# Changing a minibinder against an AbrB-family regulator

The target is an AbrB-family transcriptional regulator from Thermoprotei.

Target sequence: MVSLKLSSVVKIDPKGRVTIPLFIRESMDISEGRYMVLIADVDKKEMILTPITTKNEELYEIRVELQDKPGALADLTKAFLDMKLDILISKCSTIKRGEIGECTMIVEPGNKEIKPEEIEKKISELPVIYMVSVKPVEKNF

Starting binder: QEEFSDEEKQEIYELMAFLYDKAKDLDEFIFILEPNSVAVRLSKDSPLVRLSKDEAIKLYKELQ

Co-folded model of the target and the binder:
């Protein structure tokens, strides 16, 4: 199996914008009107920009600190399934080995009626979760 | 290419948890769910690897 890798040098304009070159957009099937999620790692000075498909314009950012033990993330994802939350992106790291991990997740609610406060309450009830924060993702168009 | 069904998404989230548990000695685990594929990076020094829907489901079943 051969993966296609493309590269380009792009320039940030005075408004902080960059253009995704046409040949990359065509190769990735990115067209106008598609949404993308941008995740920046400030310490590494790296960004991940990935296309998403969403049925719902409301996305939530969920940050958790959880037990760094086998099964803890599985308990969390089961709670997301029970709440009908689709996990689009998860970024997880260990804060303190054997004790605390962290995850930042972007989720799409299947039920538009569920609110961040309700999600926080249900997740905070899980024994494996030390901290949870749920906020709507800011959209910048 | 067919998108993941709701039942297949459950399997994929279980796959994510399995991969995270096996890679937790590594930093910056990333998992991205696309409509018909997944992308996984097990650590900050590893490449992001994309699996088709069929490859991801096969991997999940092999890890049961």
């Amino acid at each position: 199996m051969v993966s296609l890798k493309l590269s380009s040098v792009v320039k940030i304009d005075p408004k902080g914008r960059v253009t995704i070159p046409l040949f990359i957009r065509e190769s990735m099937d990115i067209s106008e009107g598609r949404y993308m999620v941008l995740i920046a790692d400030v310490d590494k000075k790296e960004m991940i920009l990935t296309p998403i498909t969403t049925k719902n314009e409301e996305l939530y950012e969920i940050r958790v600190e959880l037990q760094d033990k086998p099964g803890a993330l599985a308990d969390l994802t089961k709670a997301f399934l029970d709440m009908k939350l689709d996990i689009l992106i998860s970024k997880c790291s260990t804060i303190k080995r054997g004790e605390i991990g962290e995850c930042t997740m972007i989720v799409e609610p299947g039920n538009k009626e569920i609110k961040p406060e309700e999600i926080e309450k249900k997740i905070s009830e899980l024994p494996v979760i030390y901290m949870v924060s749920v906020k709507p993702v800011e959209k910048n168009f | 290419q067919e998108e993941f069904s709701d039942e297949e998404k459950q399997e994929i989230y279980e796959l994510m948890a399995f991969l995270y548990d096996k890679a937790k000695d590594l930093d910056e685990f990333i998992f991205i769910l696309e409509p018909n594929s997944v992308a996984v990076r097990l650590s900050k020094d590893s490449p992001l690897v994309r699996l088709s829907k069929d490859e991801a489901i096969k991997l999940y079943k092999e890890l049961q």

Every structure and outcome here reflects a computer prediction, not a laboratory measurement.

## Step 1

Q: Is Y13L/Y20F/D27Q expected to enhance or reduce the starting binder's affinity?

A: It is expected to reduce it, so the start remains the baseline. In the binder's first helix, Leu13 loses tyrosine's contact with target Thr77 and its hydrogen bond to the target's Ile87 backbone. Phe20 keeps the old contacts, while loop residue Gln27 makes no lasting ones.

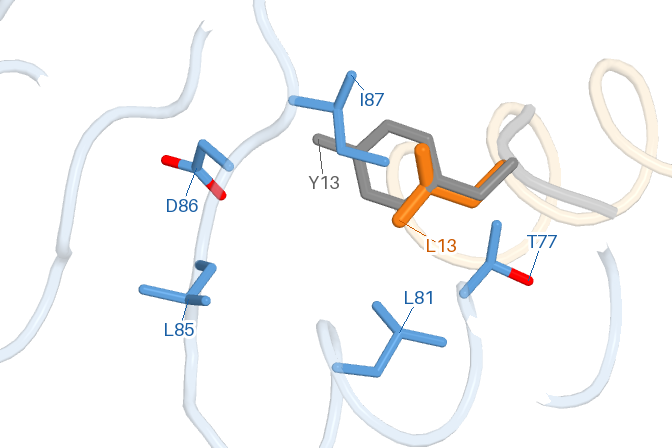
Y13L near target Thr77, Leu81 and Ile87, with the old side chain gray, the new one orange and target residues blue. Only one of the repeated predictions is pictured each time, with dashes for its possible hydrogen bonds; the discussion ignores those that don't recur across predictions.

## Step 2

Q: How does binding shift, if at all, with E28P/I32L?

A: Predicted binding hardly shifts, and the baseline stays. On the binder's strand, Pro28 gives up salt bridges to target Lys44 and Lys91 but escapes the like-charged target Asp41, perhaps an even trade. Leu32 still meets target Thr50 and Ile89.

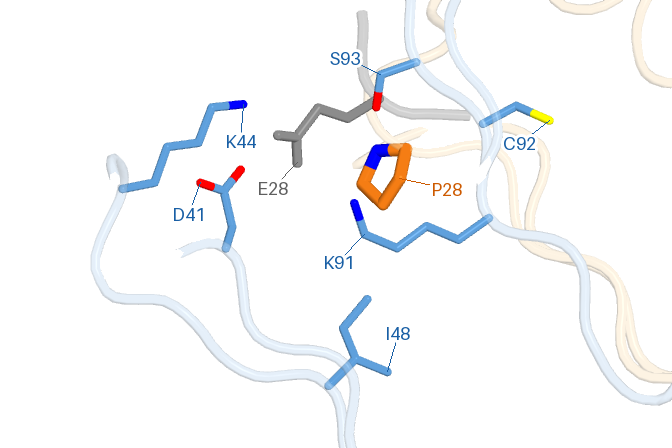
E28P near target Asp41, Lys44 and Lys91.

## Step 3

Q: Does D21L/P35S leave binding unchanged?

A: No, predicted binding falls sharply, with no reliable placement of the binder. Its helical Asp21 had touched target Pro70 and hydrogen-bonded to the target's Gly71 backbone, a bond leucine's side chain cannot make. Binder Pro35 had only grazed target Thr53.

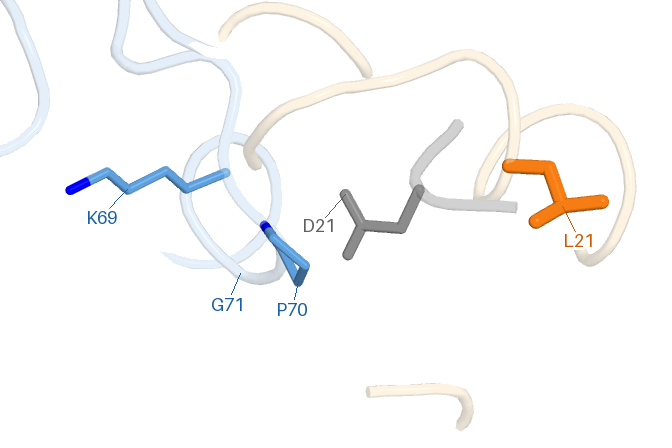
D21L laid onto the baseline's pose, near target Pro70 and Gly71.

## Step 4

Q: Would A17E/L33V likely compromise the binder's hold?

A: Unlikely; the modelled hold is similar, and the baseline stays. Binder Glu17 keeps alanine's contacts with target Leu73 and Ala74 and takes over the Gly71 hydrogen bond from binder Asp21. Binder Val33 preserves backbone pairing with target Leu88.

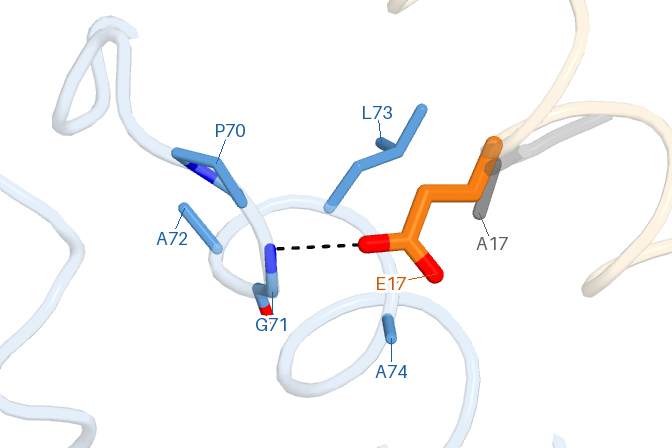
A17E near target Gly71, Leu73 and Ala74.

## Step 5

Q: In which direction does M16N/Y20W/D25E shift affinity?

A: Downward, by prediction. Binder Asn16 gains a hydrogen bond to target Ser90, binder Glu25 forms a salt bridge with target Arg97, and binder Trp20 still touches target Leu73 and Cys92. These contacts do not explain the decline.

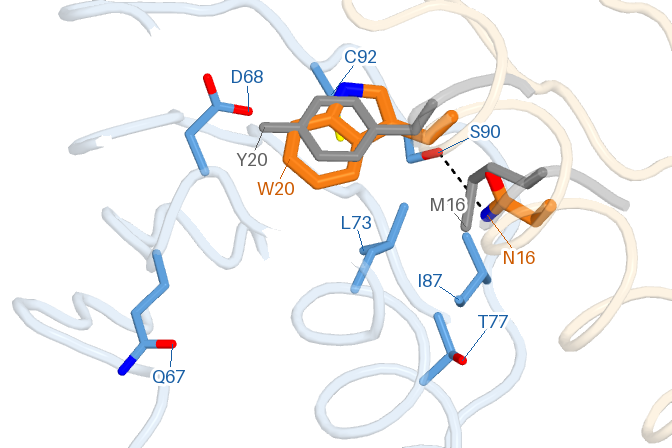
Y20W and M16N near target Leu73, Ser90 and Cys92.

## Step 6

Q: In the model, does I30E/I32N tighten or loosen the complex?

A: It loosens the modelled complex. On the binder's strand, Glu30 trades packing against target Ile48 and Lys91 for a salt bridge to that lysine, and Asn32 loses target Thr50. Polar side chains probably suit this largely hydrophobic surface poorly.

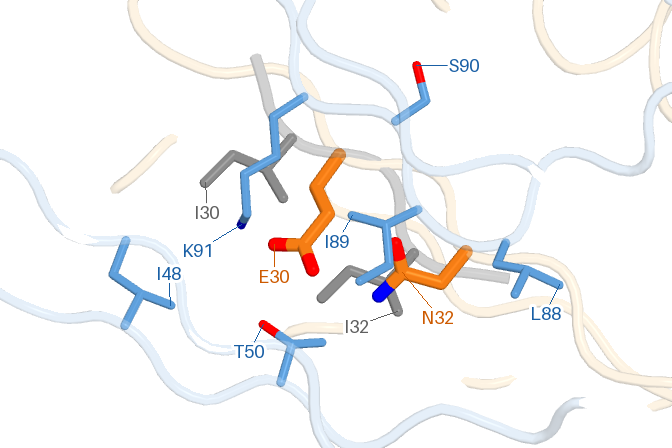
I32N and I30E near target Ile48, Thr50, Ile89 and Lys91.

## Step 7

Q: Is Q10A/F29K expected to enhance or reduce affinity?

A: It is expected to enhance it, and this becomes the baseline. Binder Ala10 still touches target Leu81. Binder Lys29 keeps backbone pairing with target Cys92 but loses phenylalanine's packing there. Binder Tyr13 gains a hydrogen bond to the target's Leu85 backbone, but poorer variants gain it too, so the cause is unclear.

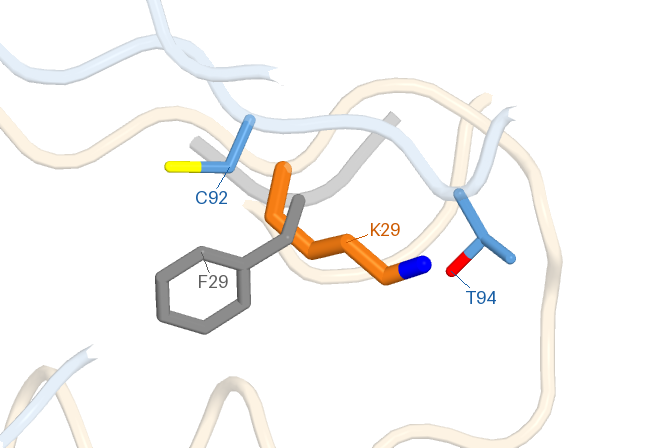
F29K near target Cys92 and Thr94.

## Step 8

Q: How does binding shift, if at all, with Y20I/F31L/P35Y?

A: Predicted binding shifts far downward. All three positions keep their partners, though binder Asp21 loses contact with target Pro70. The aromatic rings removed from binder positions 20 and 31 may fill space better, but the contacts leave so large a drop unexplained.

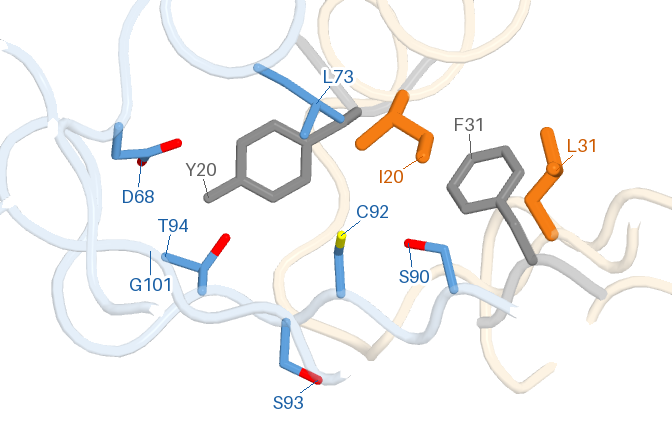
Y20I and F31L near target Leu73, Ser90 and Cys92.

## Step 9

Q: Does M16S/L33M/K44Y leave binding unchanged?

A: No, predicted binding drops steeply. Binder Ser16 loses methionine's light contacts, binder Met33 moves its packing from target Ile87 to Leu88, and the binder's loop residue Tyr44 reaches target Lys44. Lost hydrophobic contact may contribute, though no change is isolated.

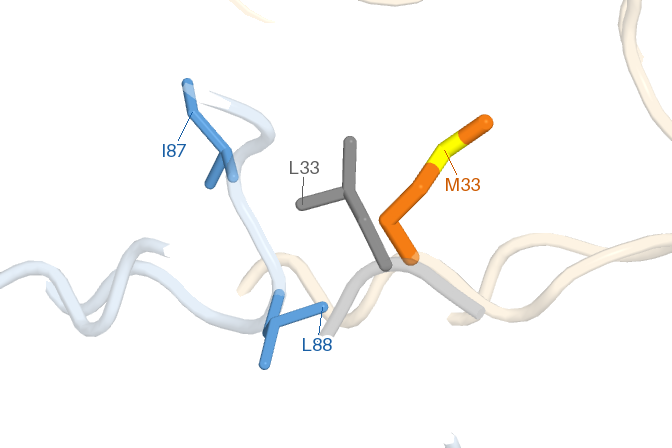
L33M near target Ile87 and Leu88.

## Step 10

Q: Would K9Y/K29R/L48H likely compromise the binder's hold?

A: Yes, the predicted hold is much weaker. In the binder's first helix, Tyr9 forfeits lysine's salt bridge to target Asp86, a plausible cause. Binder Arg29 adds a hydrogen bond to target Thr94, while binder position 48 has no lasting target contact before or after.

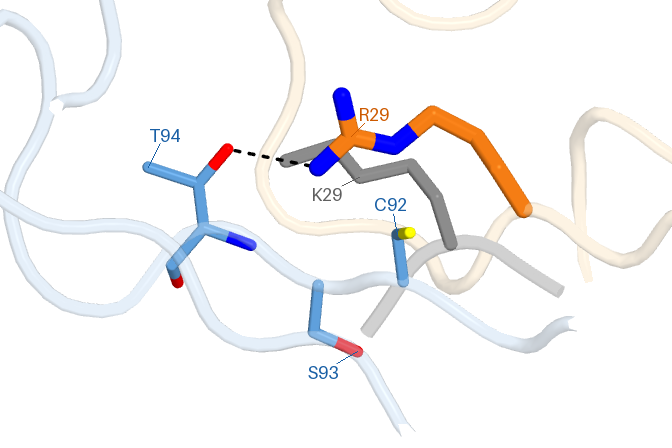
K29R near target Cys92 and Thr94.

## Step 11

Q: In which direction does A17V/D25H/K44R shift affinity?

A: In neither; predicted affinity is similar, and the baseline stays. Binder Val17 keeps target Leu73 and Ala74, and binder His25 only skims the target. Binder Arg44 gains a salt bridge to target Asp41, possibly offsetting binder Asp21's lost contacts with target Pro70 and Gly71.

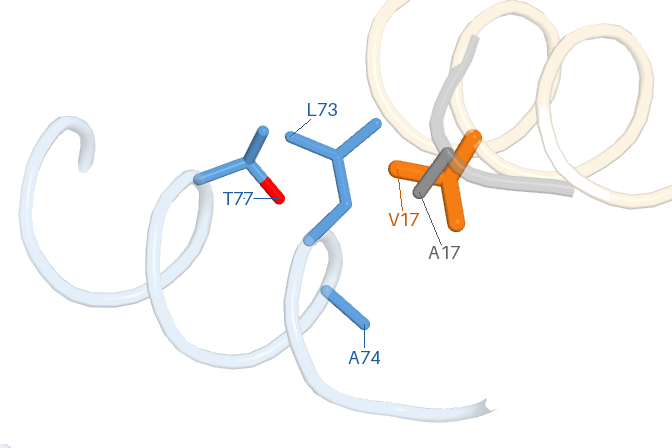
A17V near target Leu73, Ala74 and Thr77.

## Step 12

Q: In the model, does M16R/D21A/I32V tighten or loosen the complex?

A: It loosens the modelled complex greatly, leaving the binder's position uncertain. As in step 3, binder Asp21 is gone, suggesting that it matters. However, binder Arg16 also puts charge near hydrophobic target residues, and Val32 shortens the binder side chain that met target Ile89.

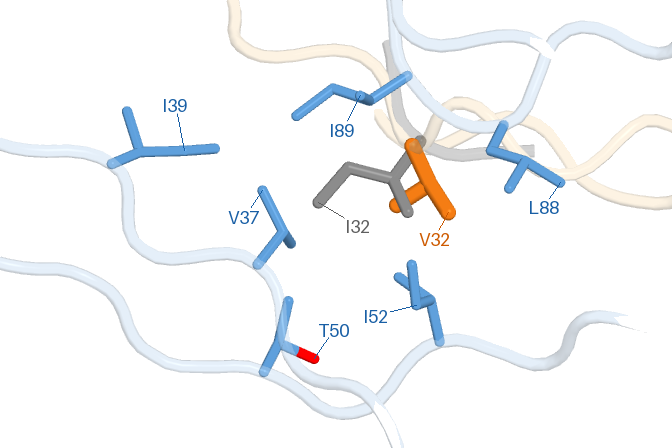
I32V laid onto the baseline's pose, near target Thr50 and Ile89.

## Step 13

Q: Is A10M/K24D/K44W expected to enhance or reduce affinity?

A: It is expected to do neither, so the baseline stays. Binder Met10 touches target Leu81 as alanine did. In the binder's loops, Asp24 brushes target Arg97 and Trp44 rests against target Glu46, replacing lysines that had no lasting partners.

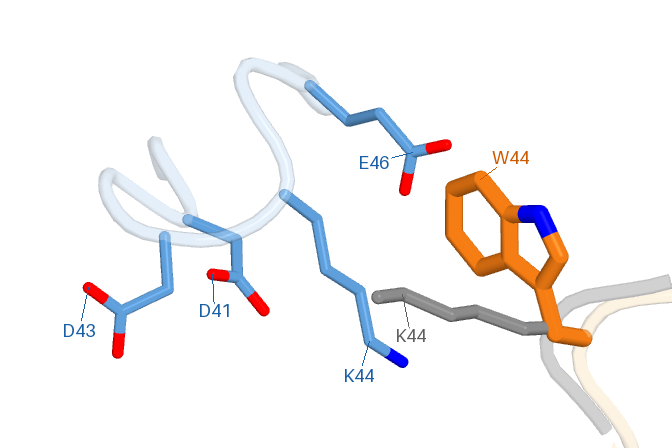
K44W near target Asp41, Lys44 and Glu46.

## Step 14

Q: How does binding shift, if at all, with K29F/L33I?

A: Predicted binding shifts upward, giving a new baseline. Restoring binder Phe29 recovers packing against target Cys92, and binder Glu28 regains a backbone hydrogen bond to target Ser93. Binder Ile33 keeps leucine's contacts with target Ile87 and Leu88, and its branched side chain may favor the strand shape.

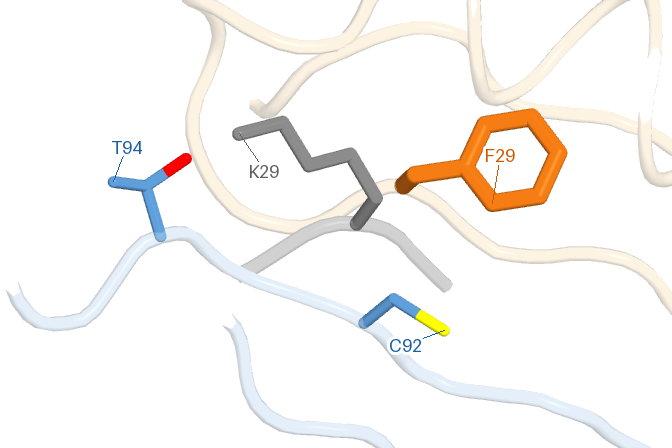
K29F near target Cys92 and Thr94.

## Step 15

Q: Does D21L/F31Y/I33T leave binding unchanged?

A: No, predicted binding goes down. Binder Leu21 touches target Pro70 but lacks the hydrogen bond to Gly71. Binder Thr33 exchanges packing against target Ile87 for a hydrogen bond to its backbone, while binder Tyr31 stays paired with target Ser90. Either loss could contribute.

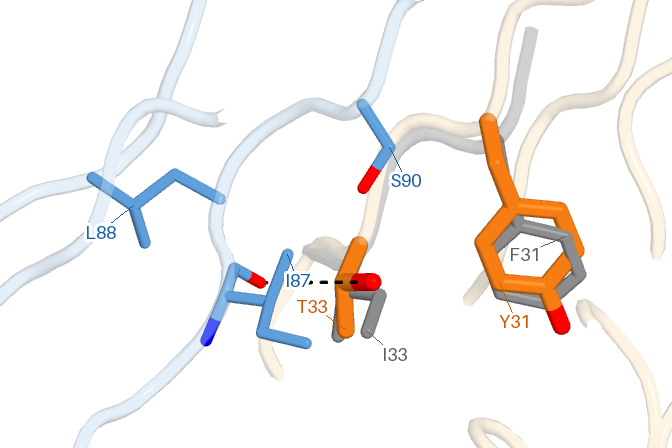
I33T and F31Y near target Ile87, Leu88 and Ser90.

## Step 16

Q: Would Y13H/K24G likely compromise the binder's hold?

A: Yes, the predicted hold weakens. Binder His13 keeps tyrosine's packing but not its hydrogen bonds to the backbone of target Leu85 and Ile87. Binder Gly24 loses a backbone bond to target Thr94, and binder Glu28 loses several polar contacts, perhaps because glycine slackens the loop.

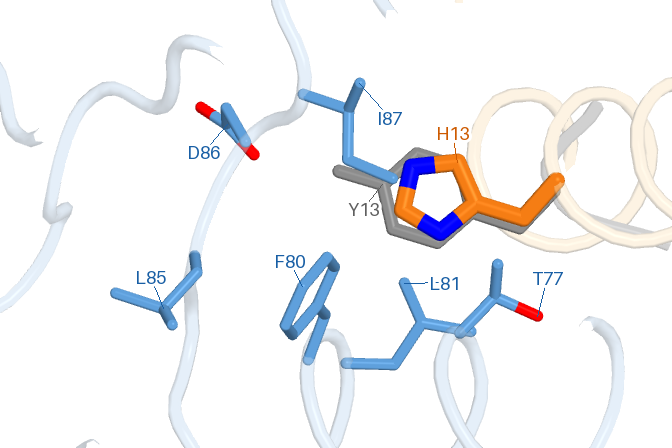
Y13H near target Thr77, Leu85 and Ile87.

## Step 17

Q: In which direction does A10Y/Y20S/I30S shift affinity?

A: Downward, by prediction. Binder Tyr10 still meets target Leu81, but binder Ser20 gives up packing against target Leu73 and Cys92, as does Ser30 against target Ile48 and Lys91. Serine is probably too small and polar for these sites.

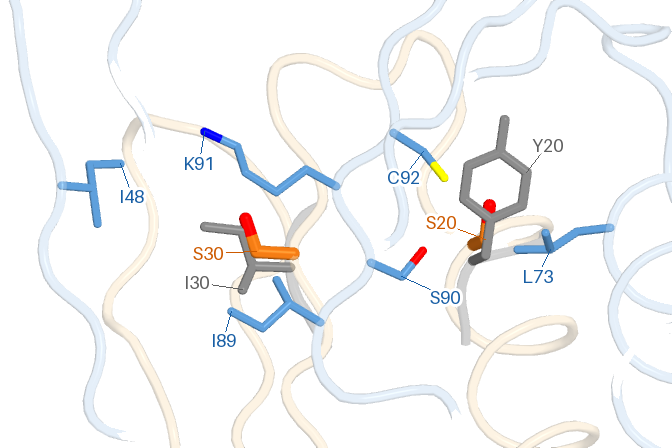
I30S and Y20S near target Ile48, Leu73, Lys91 and Cys92.

## Step 18

Q: In the model, does Y13S/D25R/L26P tighten or loosen the complex?

A: It tightens the modelled complex and becomes the baseline. Binder Ser13 surrenders most of tyrosine's contacts. Binder Arg25 swaps aspartate's salt bridge with target Arg97 for one with Asp68, lies along target Asp68, Lys69 and Pro70, and forms a backbone hydrogen bond to Arg97. These gains may outweigh the loss, and binder Pro26, only lightly touching the target, may stiffen the loop.

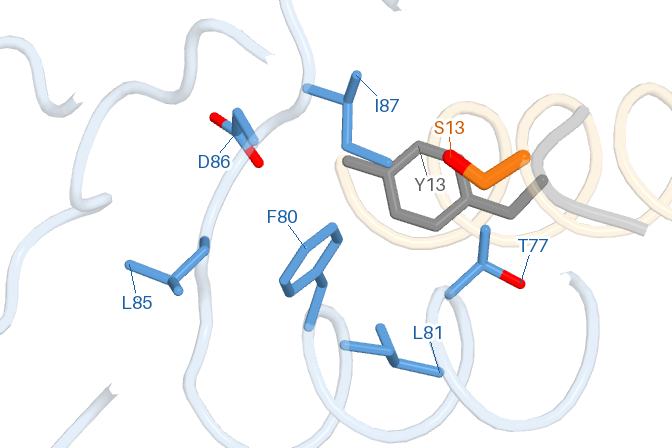
Y13S near target Thr77, Leu81 and Ile87.

## What this target wants

The best design carries Q10A/Y13S/D25R/L26P/L33I. It has a confidently modelled interface and is predicted to bind far better than the start.

Final binder: QEEFSDEEKAEISELMAFLYDKAKRPDEFIFIIEPNSVAVRLSKDSPLVRLSKDEAIKLYKELQ

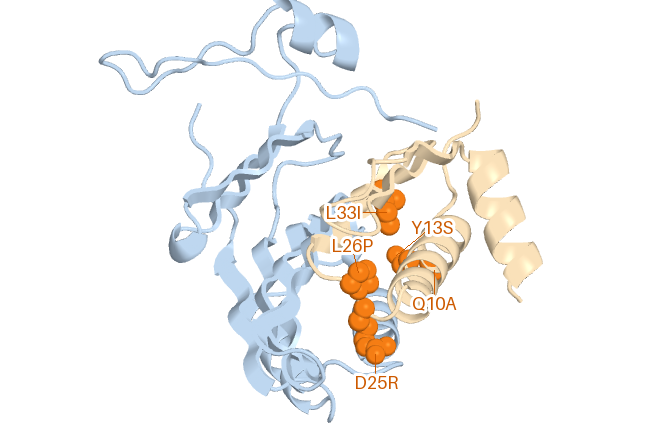
The final complex, with the target pale blue, the binder pale orange and side chains that differ from the start as orange spheres.

The predictions favor a binder strand whose backbone pairs with target Leu88, Ser90 and Cys92, carrying phenylalanine at 29 and 31 and hydrophobic side chains such as isoleucine at 30, 32 and 33. In the binder's helix, they favor Lys9 opposite target Asp86, Tyr20 against target Leu73 and Cys92, and Asp21 accepting a hydrogen bond from target Gly71. In the following loop, they favor Arg25 reaching target Asp68, together with Pro26. Binder positions 10 and 17 tolerate varied side chains, and Tyr13 is dispensable alongside that loop.

The predictions argue against replacing binder Lys9, Tyr20 or Asp21, and against polar side chains at binder positions 30 and 32. Because changes always come in groups, each of these preferences is an inference.